Nanobody substitutions against a bacterial MerR-type protein

The target, a bacterial HTH MerR-type domain-containing protein: MTTTPEAATITPSMARQHNLTPGQVAEMFNVNPKTVARWASTGVLPSIRTPGGHRRFREADVVALLNR

The starting binder, a nanobody (VHH): QVQLVESGGGLVRTGGSLRLSCAASGSLDSYNTFKWYRQAPGLQREWIATISSSGRIIYASSVEGRFTGSRENEETVYLYLNNLEPEDTAVYYCEVSEGGGRGSYWGQGTQVTVSS

Co-folded model of the target and the binder:
């Protein structure tokens, strides 16, 4: 399920900006991938889904979380 | 308690290169993650790279292709800065965190100054 508000459409720009995988994010925070999945499902970390159903994260959103 | 020491900073000309080092003074959990940050005067601290326990490296898009990280061992990492520009002038910090999102240790930083 995408977290895009009000719309089901993901633009090409949004797809390009969301380059980070759940595994990469988990490594950046040194946490279990389940923790990243929980952040995505609860909205703590915004994400999109690829056509294959995999989550992707935007660097800016990940960095904002790192800086908290 | 672990202490981190950054080194290798200095003054270089535009287009130059430097190697930064970050070394821990004590033992770390083998499942640790090093990060490089930089902060220029008056600006927010900027994340640059993450070096995972497996040695995989994730770069900020602003430095990808110019900076290269590496891990020597559980206590030592490097950051190679290439094709430096005046905008890269900053104090460079390393941080290490241990598994489970537990607290972290920071170094005091090493100054990098890039002249035109």
């Amino acid at each position: 399920m995408t977290t895009t508000p009000e719309a089901a459409t993901i633009t090409p720009s949004m797809a390009r900006q969301h380059n980070l995988t759940p595994g990469q994010v988990a490594e950046m925070f040194n946490v279990n991938p389940k923790t990243v999945a929980r952040w995505a499902s609860t909205g703590v970390l915004p994400s999109i889904r690829t056509p294959g159903g995999h989550r992707r994260f935007r660097e800016a959103d990940v960095v904002a979380l790192l800086n908290r | 308690q672990v202490q981190l020491v950054e080194s290798g900073g200095g003054l270089v000309r535009t287009g130059g290169s430097l190697r930064l080092s970050c070394a821990a003074s004590g033992s770390l959990d083998s499942y640790n993650t090093f990060k490089w940050y930089r902060q220029a005067p008056g600006l927010q601290r900027e994340w640059i790279a993450t070096i995972s326990s497996s040695g995989r490296i994730i770069y900020a898009s602003s430095v990808e292709g110019r900076f290269t990280g590496s891990r020597e061992n559980e206590e030592t990492v490097y950051l190679y800065l290439n094709n430096l520009e005046p905008e890269d002038t900053a104090v460079y910090y390393c941080e290490v965190s241990e598994g489970g999102g537990r607290g972290s240790y920071w170094g005091q930083g090493t100054q990098v100054t890039v002249s035109s």

The site spans the target's helical Q24, E27, M28, E59, V63 and L66 and its loop residue N30. The binder's CDR2 lies against Q24, E27 and M28, while its framework W47 covers M28, E59, V63 and L66. Binder K35 hydrogen-bonds to the backbone of M28, and CDR3 reaches N30.

All structures and binding changes here are computed, not measured in a laboratory. Numbering runs sequentially along each chain, without an antibody scheme. Each round makes substitutions in the incumbent, the best binder so far, and is compared with it.

1. Do S to R at position 54, I to S at 58, G to Q at 99 and G to A at 100 make the association less stable? In CDR2, S54 grazes target E27 and I58 rests on target Q24 and M28; both CDR3 glycines brush target N30. Yes, association is predicted to become less stable. No reliable pose emerges. Serine may be too small and polar to cover M28, though the substitutions cannot be judged separately.

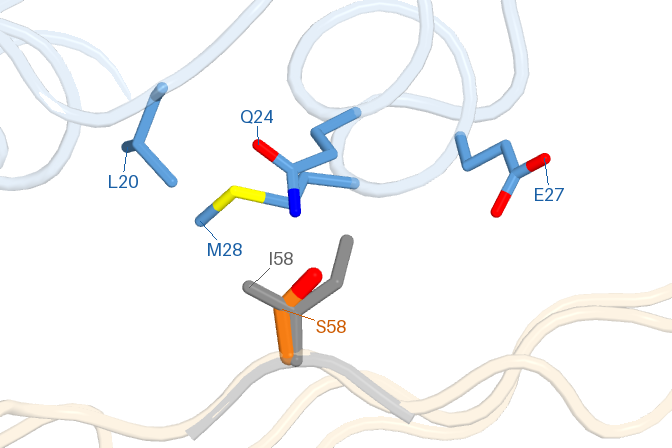
I to S at position 58, overlaid on the earlier pose near target Q24 and M28, with the old side chain gray, the new one orange and target residues blue. Throughout, dashed lines are the polar contacts of just the one model drawn; the text counts only contacts that most of the models share.

2. Consider I to V at position 57, I to L at 58 and E to L at 98. I57 has no steady contact, I58 lies on target Q24 and M28, and E98's backbone hydrogen-bonds to target N30. Do they raise, lower or preserve binding? They roughly preserve predicted binding, and the incumbent stays. The contacts are unchanged, probably because leucine resembles isoleucine and a backbone bond does not require glutamate's side chain.

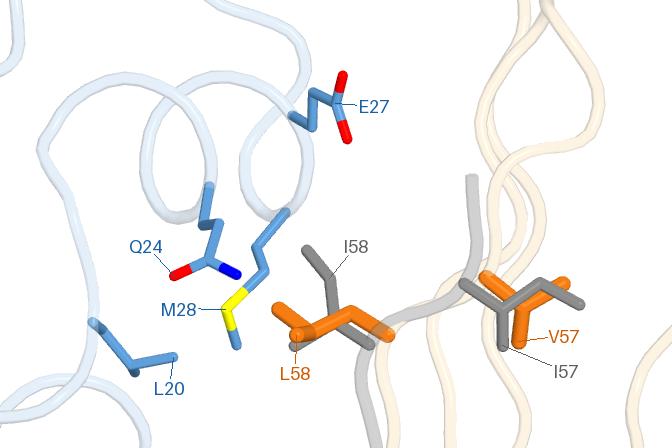
I to V at position 57 and I to L at 58, near target Q24 and M28.

3. Does binding survive T to H at position 33 and S to H at 97 intact? T33 in CDR1 skims target E27 and N30, and S97 in CDR3 skims N30. No, it is predicted to weaken. The binder cannot be placed with confidence. Two rings replacing small side chains may crowd the target's loop.

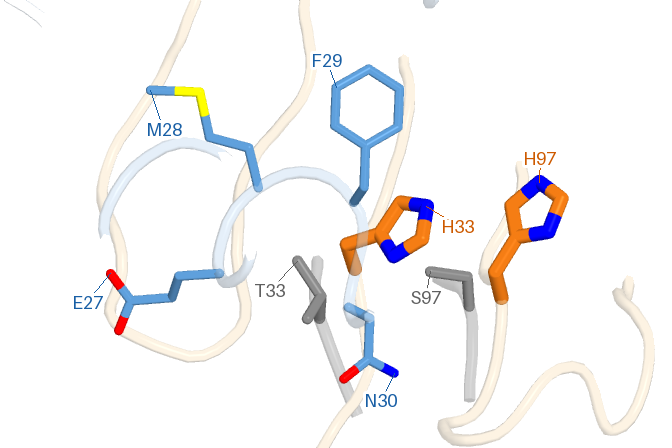
T to H at position 33 and S to H at 97, near target E27 and N30.

4. Do R to Y at position 56 and I to R at 58 make the association less stable? R56 forms a salt bridge with target E27, and I58 contacts target Q24 and M28. Yes, the modelled association is less stable. Its geometry is uncertain. The salt bridge is no longer possible at 56, and a charge at 58 plausibly suits the nonpolar M28 poorly; neither effect is isolated.

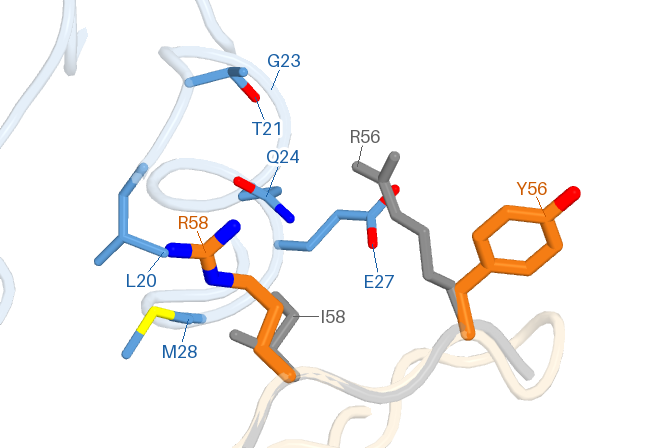
R to Y at position 56 and I to R at 58, overlaid on the earlier pose near target Q24, E27 and M28.

5. Consider K to T at position 35, S to R at 52 and Y to R at 59. K35 lies against target M28 and bonds to its backbone, S52 sits against target E27, and binder Y59 grazes target E59. What happens to binding? Predicted binding falls. No dependable pose results. Threonine probably cannot match lysine's reach, and arginine may overfill the space at 52.

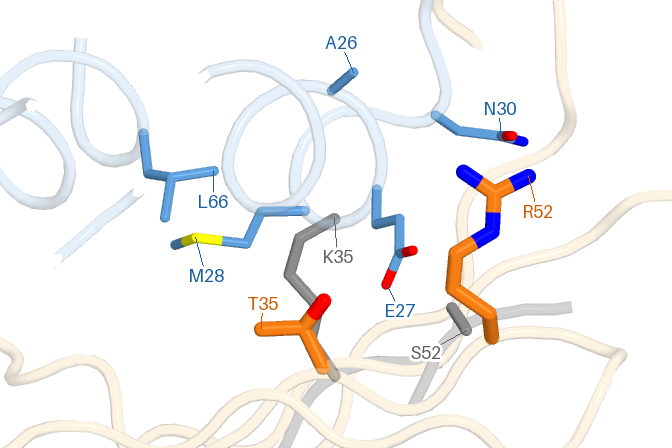
K to T at position 35 and S to R at 52, near target E27 and M28.

6. Does binding survive Y to A at position 31 and I to L at 58 intact? Y31 in CDR1 lightly touches target N30, while I58 meets target Q24 and M28. No, it is expected to weaken. The placement becomes unreliable. Leucine was tolerated in round 2, which casts suspicion on the alanine, but Y31's slight contact does not explain the loss.

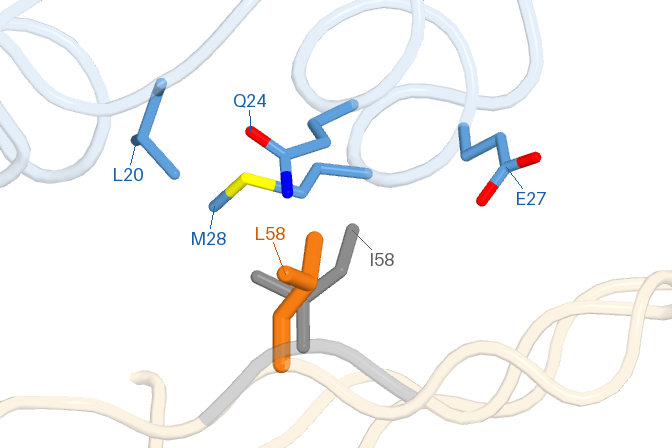
I to L at position 58, near target Q24 and M28.

7. Do Y to K at position 31, S to V at 97 and E to G at 98 make the association less stable? Y31 and S97 only brush target N30, to which E98's backbone bonds. No, association is predicted to become more stable, and this design becomes the incumbent. All three positions now bond to N30 through their backbones, and R56 gains contact with target Q24. Together the substitutions may let the loops settle around the asparagine, whose amide both donates and accepts hydrogen bonds.

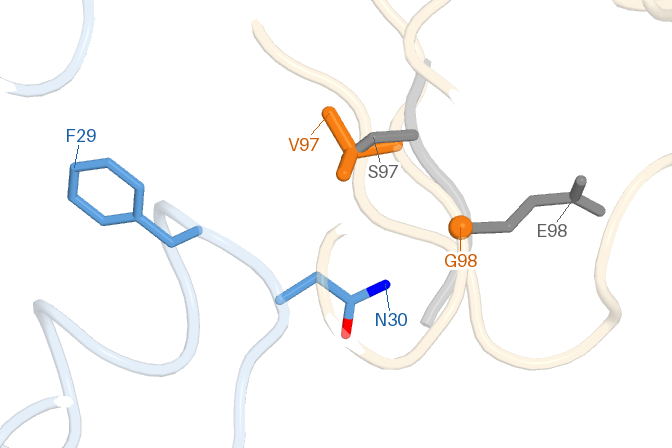
S to V at position 97 and E to G at 98, near target F29 and N30.

8. Consider K to Y at position 31, R to Y at 56, G to S at 98 and G to E at 100. K31, G98 and G100 make backbone bonds to target N30; R56 touches target Q24 and pairs with E27. Is binding raised, lowered or preserved? It is lowered greatly in the prediction. No convincing pose remains. Glycine permits backbone shapes that other residues resist, so CDR3 may lose its fit, although the tyrosines could also contribute.

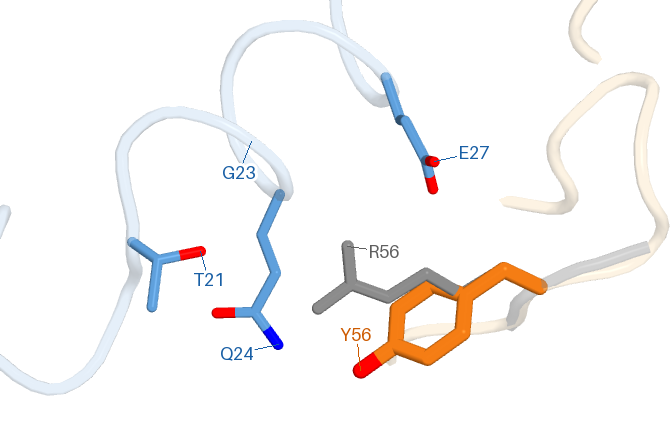
R to Y at position 56, overlaid on the earlier pose near target Q24 and E27.

9. Does binding survive V to I at position 97, G to Y at 100 and G to E at 101 intact? All three bond to target N30 through their backbones, the glycines to its own backbone. No, predicted binding weakens sharply. The arrangement of the complex is unclear. Such a close approach between main chains may favor glycine's compactness and flexibility.

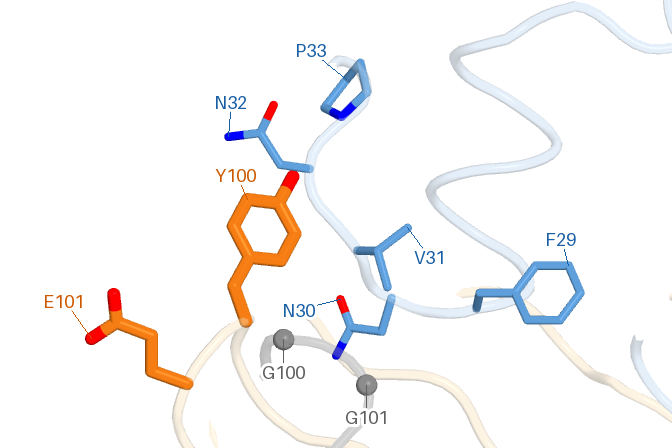
G to Y at position 100 and G to E at 101, near target N30 and V31.

10. Do S to E at position 52, S to A at 54, G to P at 99 and G to R at 101 make the association less stable? S52 rests on target E27 and S54 skims it; G99 skims target N30 and G101 bonds to its backbone. Yes, the computed association is far less stable. No pose is trustworthy. A larger residue may crowd position 52, while proline and the loss of G101 could distort CDR3.

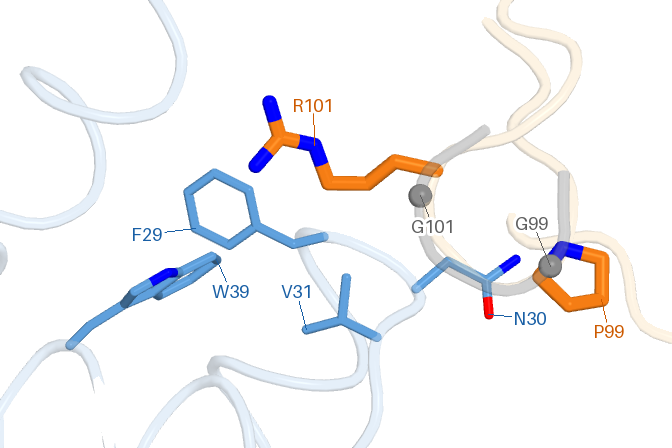
G to P at position 99 and G to R at 101, near target N30 and V31.

11. Consider T to I at position 50 and I to L at 58. Both CDR2 residues lie on target M28, and I58 also on Q24. Do they raise, lower or preserve binding? They lower predicted binding greatly. The binder finds no clear placement. Given round 2, position 50 is the likelier cause, perhaps because threonine's size or hydroxyl matters there.

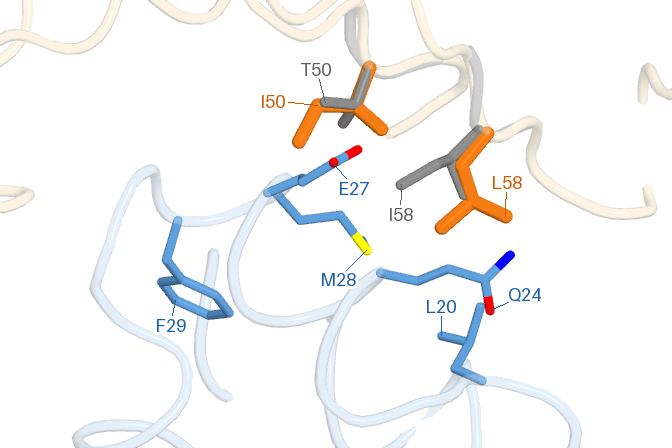
T to I at position 50 and I to L at 58, overlaid on the earlier pose near target Q24 and M28.

12. Does binding survive R to E at position 56 and G to A at 99 intact? R56 contacts target Q24 and salt-bridges to E27; G99 grazes target N30. Yes, it is predicted to improve, and both substitutions are kept. A99 still only grazes N30, E56 sits near the like-charged E27, and binder T33 gains a hydrogen bond to E27's backbone. That bond may help, but the contacts do not fully explain the gain. The salt bridge appears dispensable.

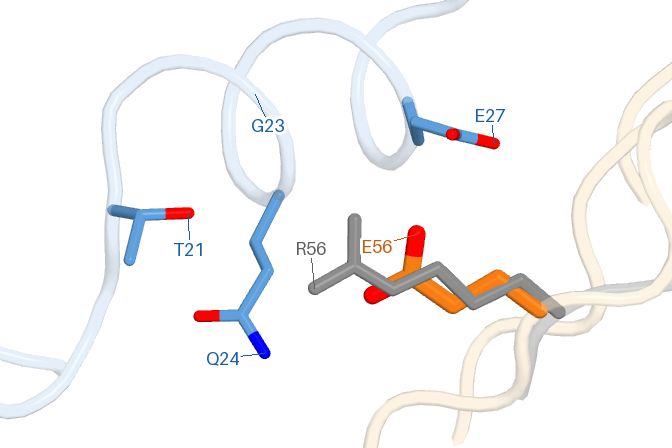
R to E at position 56, near target Q24 and E27.

13. Do A to R at position 99 and G to S at 103 make the association less stable? A99 brushes target N30, and G103 has no lasting contact. No, the modelled association becomes more stable, giving a new incumbent. Neither position gains contacts, but binder K31 adds a hydrogen bond to N30. The benefit is probably indirect, through loop shape.

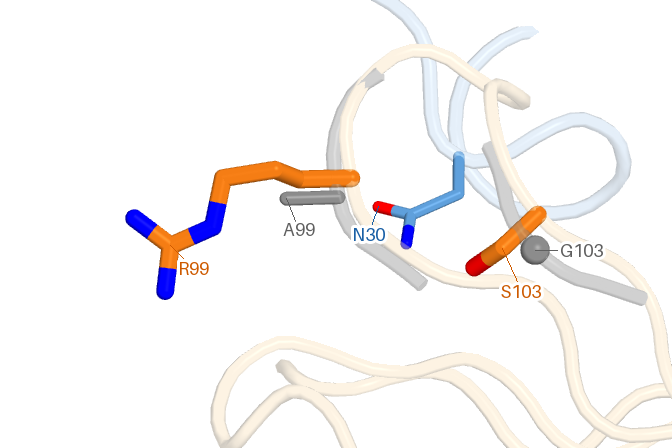
A to R at position 99 and G to S at 103, with target N30.

14. Consider T to I at position 33, S to Q at 53 and G to Y at 100. T33 bonds to target E27's backbone and leans on N30, S53 skims E27, and G100 bonds to target N30's backbone. What happens to binding? Predicted binding drops steeply. I33 contacts target F29 and N30, Q53 bonds to N30, Y100 keeps its backbone bond, and the framework gains bonds to target L66 and N67. These apparently cannot offset the losses: isoleucine has no hydroxyl for E27, K31 loses its added bond, K35 its bond to target M28, and W47 its contact with target E59.

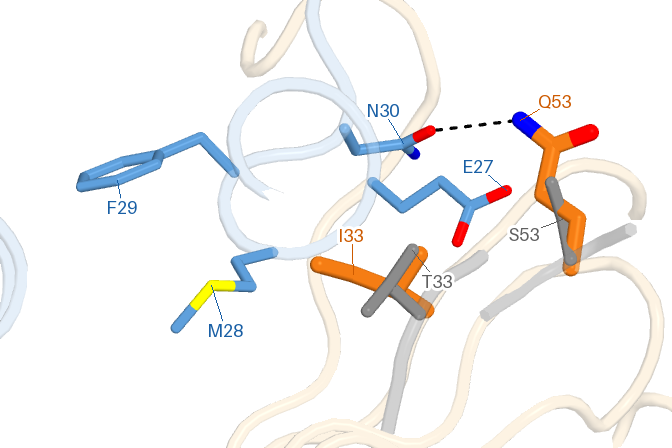
T to I at position 33 and S to Q at 53, near target E27, F29 and N30.

15. Does binding survive F to M at position 34, E to R at 56, I to V at 57 and I to M at 58 intact? F34 and I57 make no steady contact, E56 lies near target E27, and I58 covers target Q24 and M28. Yes, it is predicted to improve, and all four are carried forward. M58 now nestles among target L20, M28, E59, V62, V63 and L66. Binder R56 and S52 meet M28, T50 reaches L66 and W47 reaches N67, while K31 and T33 lose contacts with N30. Flexible methionine plausibly fits this largely nonpolar patch better than branched isoleucine, though its contribution is not isolated.

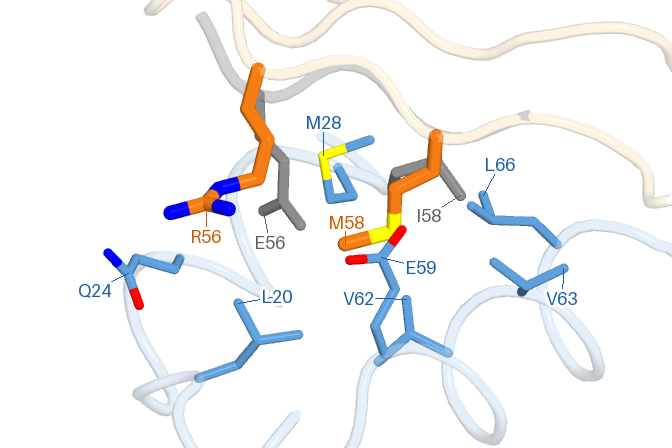
I to M at position 58 and E to R at 56, with the old binder overlaid on the new pose near target L20, M28, V62, V63 and L66.

16. Do T to V at position 50 and S to N at 54 make the association less stable? T50 lies against target M28 and L66, and S54 hydrogen-bonds to target E27. Yes, association is expected to become much less stable. The pose shifts: V50 keeps only M28, N54 merely grazes E27, and the new contacts of W47, S52 and R56 disappear, although CDR1 regains earlier ones. Valine nearly matches threonine in shape, so the hydroxyls at one or both positions may matter.

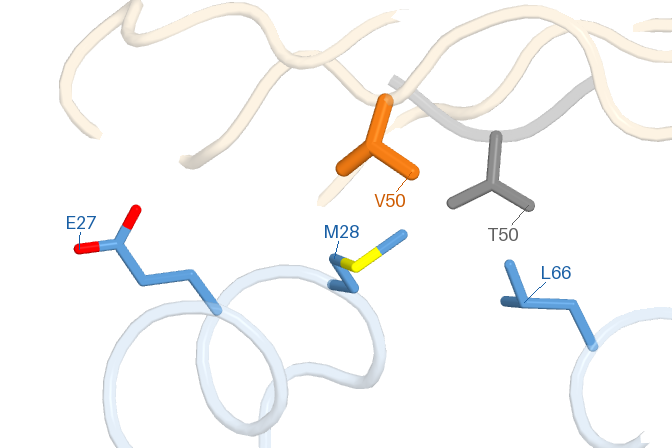
T to V at position 50, near target M28 and L66.

17. Consider T to V at position 50 and S to Y at 52. T50 touches target M28 and L66, and S52 touches target E27 and M28. Is binding raised, lowered or preserved? Predicted binding is lowered greatly. No credible pose forms. Every replacement tried at either position accompanies a loss, suggesting that small hydroxyl-bearing residues fit best.

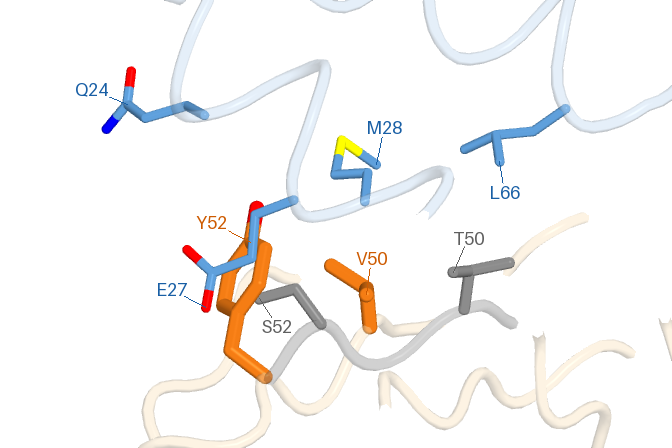
T to V at position 50 and S to Y at 52, near target E27, M28 and L66.

18. Does binding survive N to Y at position 32 and T to S at 33 intact? Binder N32 skims target N30, and T33 bonds to target E27's backbone. No, computed binding weakens greatly. Y32 still skims N30, and S33 rests on N30 without the E27 bond. The pose moves, gaining K35 and Y37 contacts with target L66 but separating T50 from L66, S52 from E27 and W47 from N67. Threonine's methyl may orient its hydroxyl, or the tyrosine may disturb CDR1.

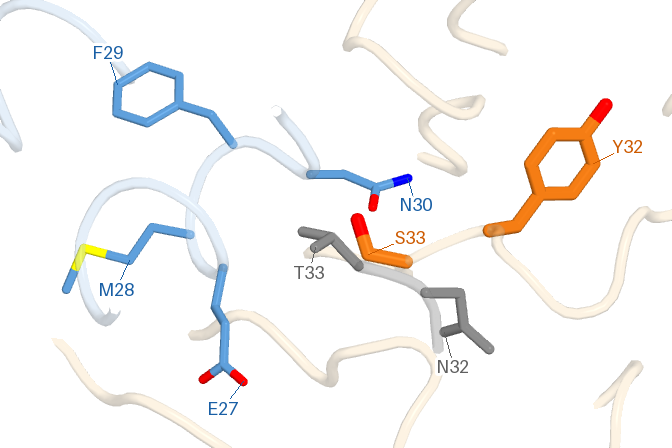
N to Y at position 32 and T to S at 33, near target E27 and N30.

The best design overall comes from round 15, building on rounds 7, 12 and 13. It has a confidently modelled interface and is predicted to bind far better than the starting nanobody.

Its sequence: QVQLVESGGGLVRTGGSLRLSCAASGSLDSKNTMKWYRQAPGLQREWIATISSSGRVMYASSVEGRFTGSRENEETVYLYLNNLEPEDTAVYYCEVVGRGGRSSYWGQGTQVTVSS

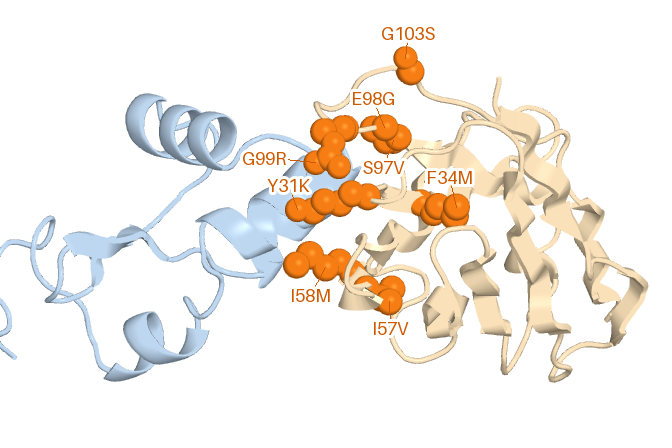
The final complex, with the target pale blue, the binder pale orange and side chains that differ from the start as orange spheres.

For the target's patch of L20, M28, V62, V63 and L66, the predictions favor a flexible nonpolar side chain, methionine, at binder position 58, with W47 alongside on V63, L66 and N67. Around target E27 and M28 they favor small hydroxyl-bearing residues: T33 and S54 supply hydrogen bonds, while T50 and S52 fit closely. Arginine at 56 ends up against M28, and a salt bridge to E27 seems unnecessary. At target N30 they favor backbone bonds from V97, G98, G100 and G101, while position 99 accepts alanine or arginine.

The predictions argue against serine or arginine at 58, tyrosine at 56, large residues at 52, and replacing T33, T50, G100 or G101. Because substitutions always came in groups, these preferences remain inferences.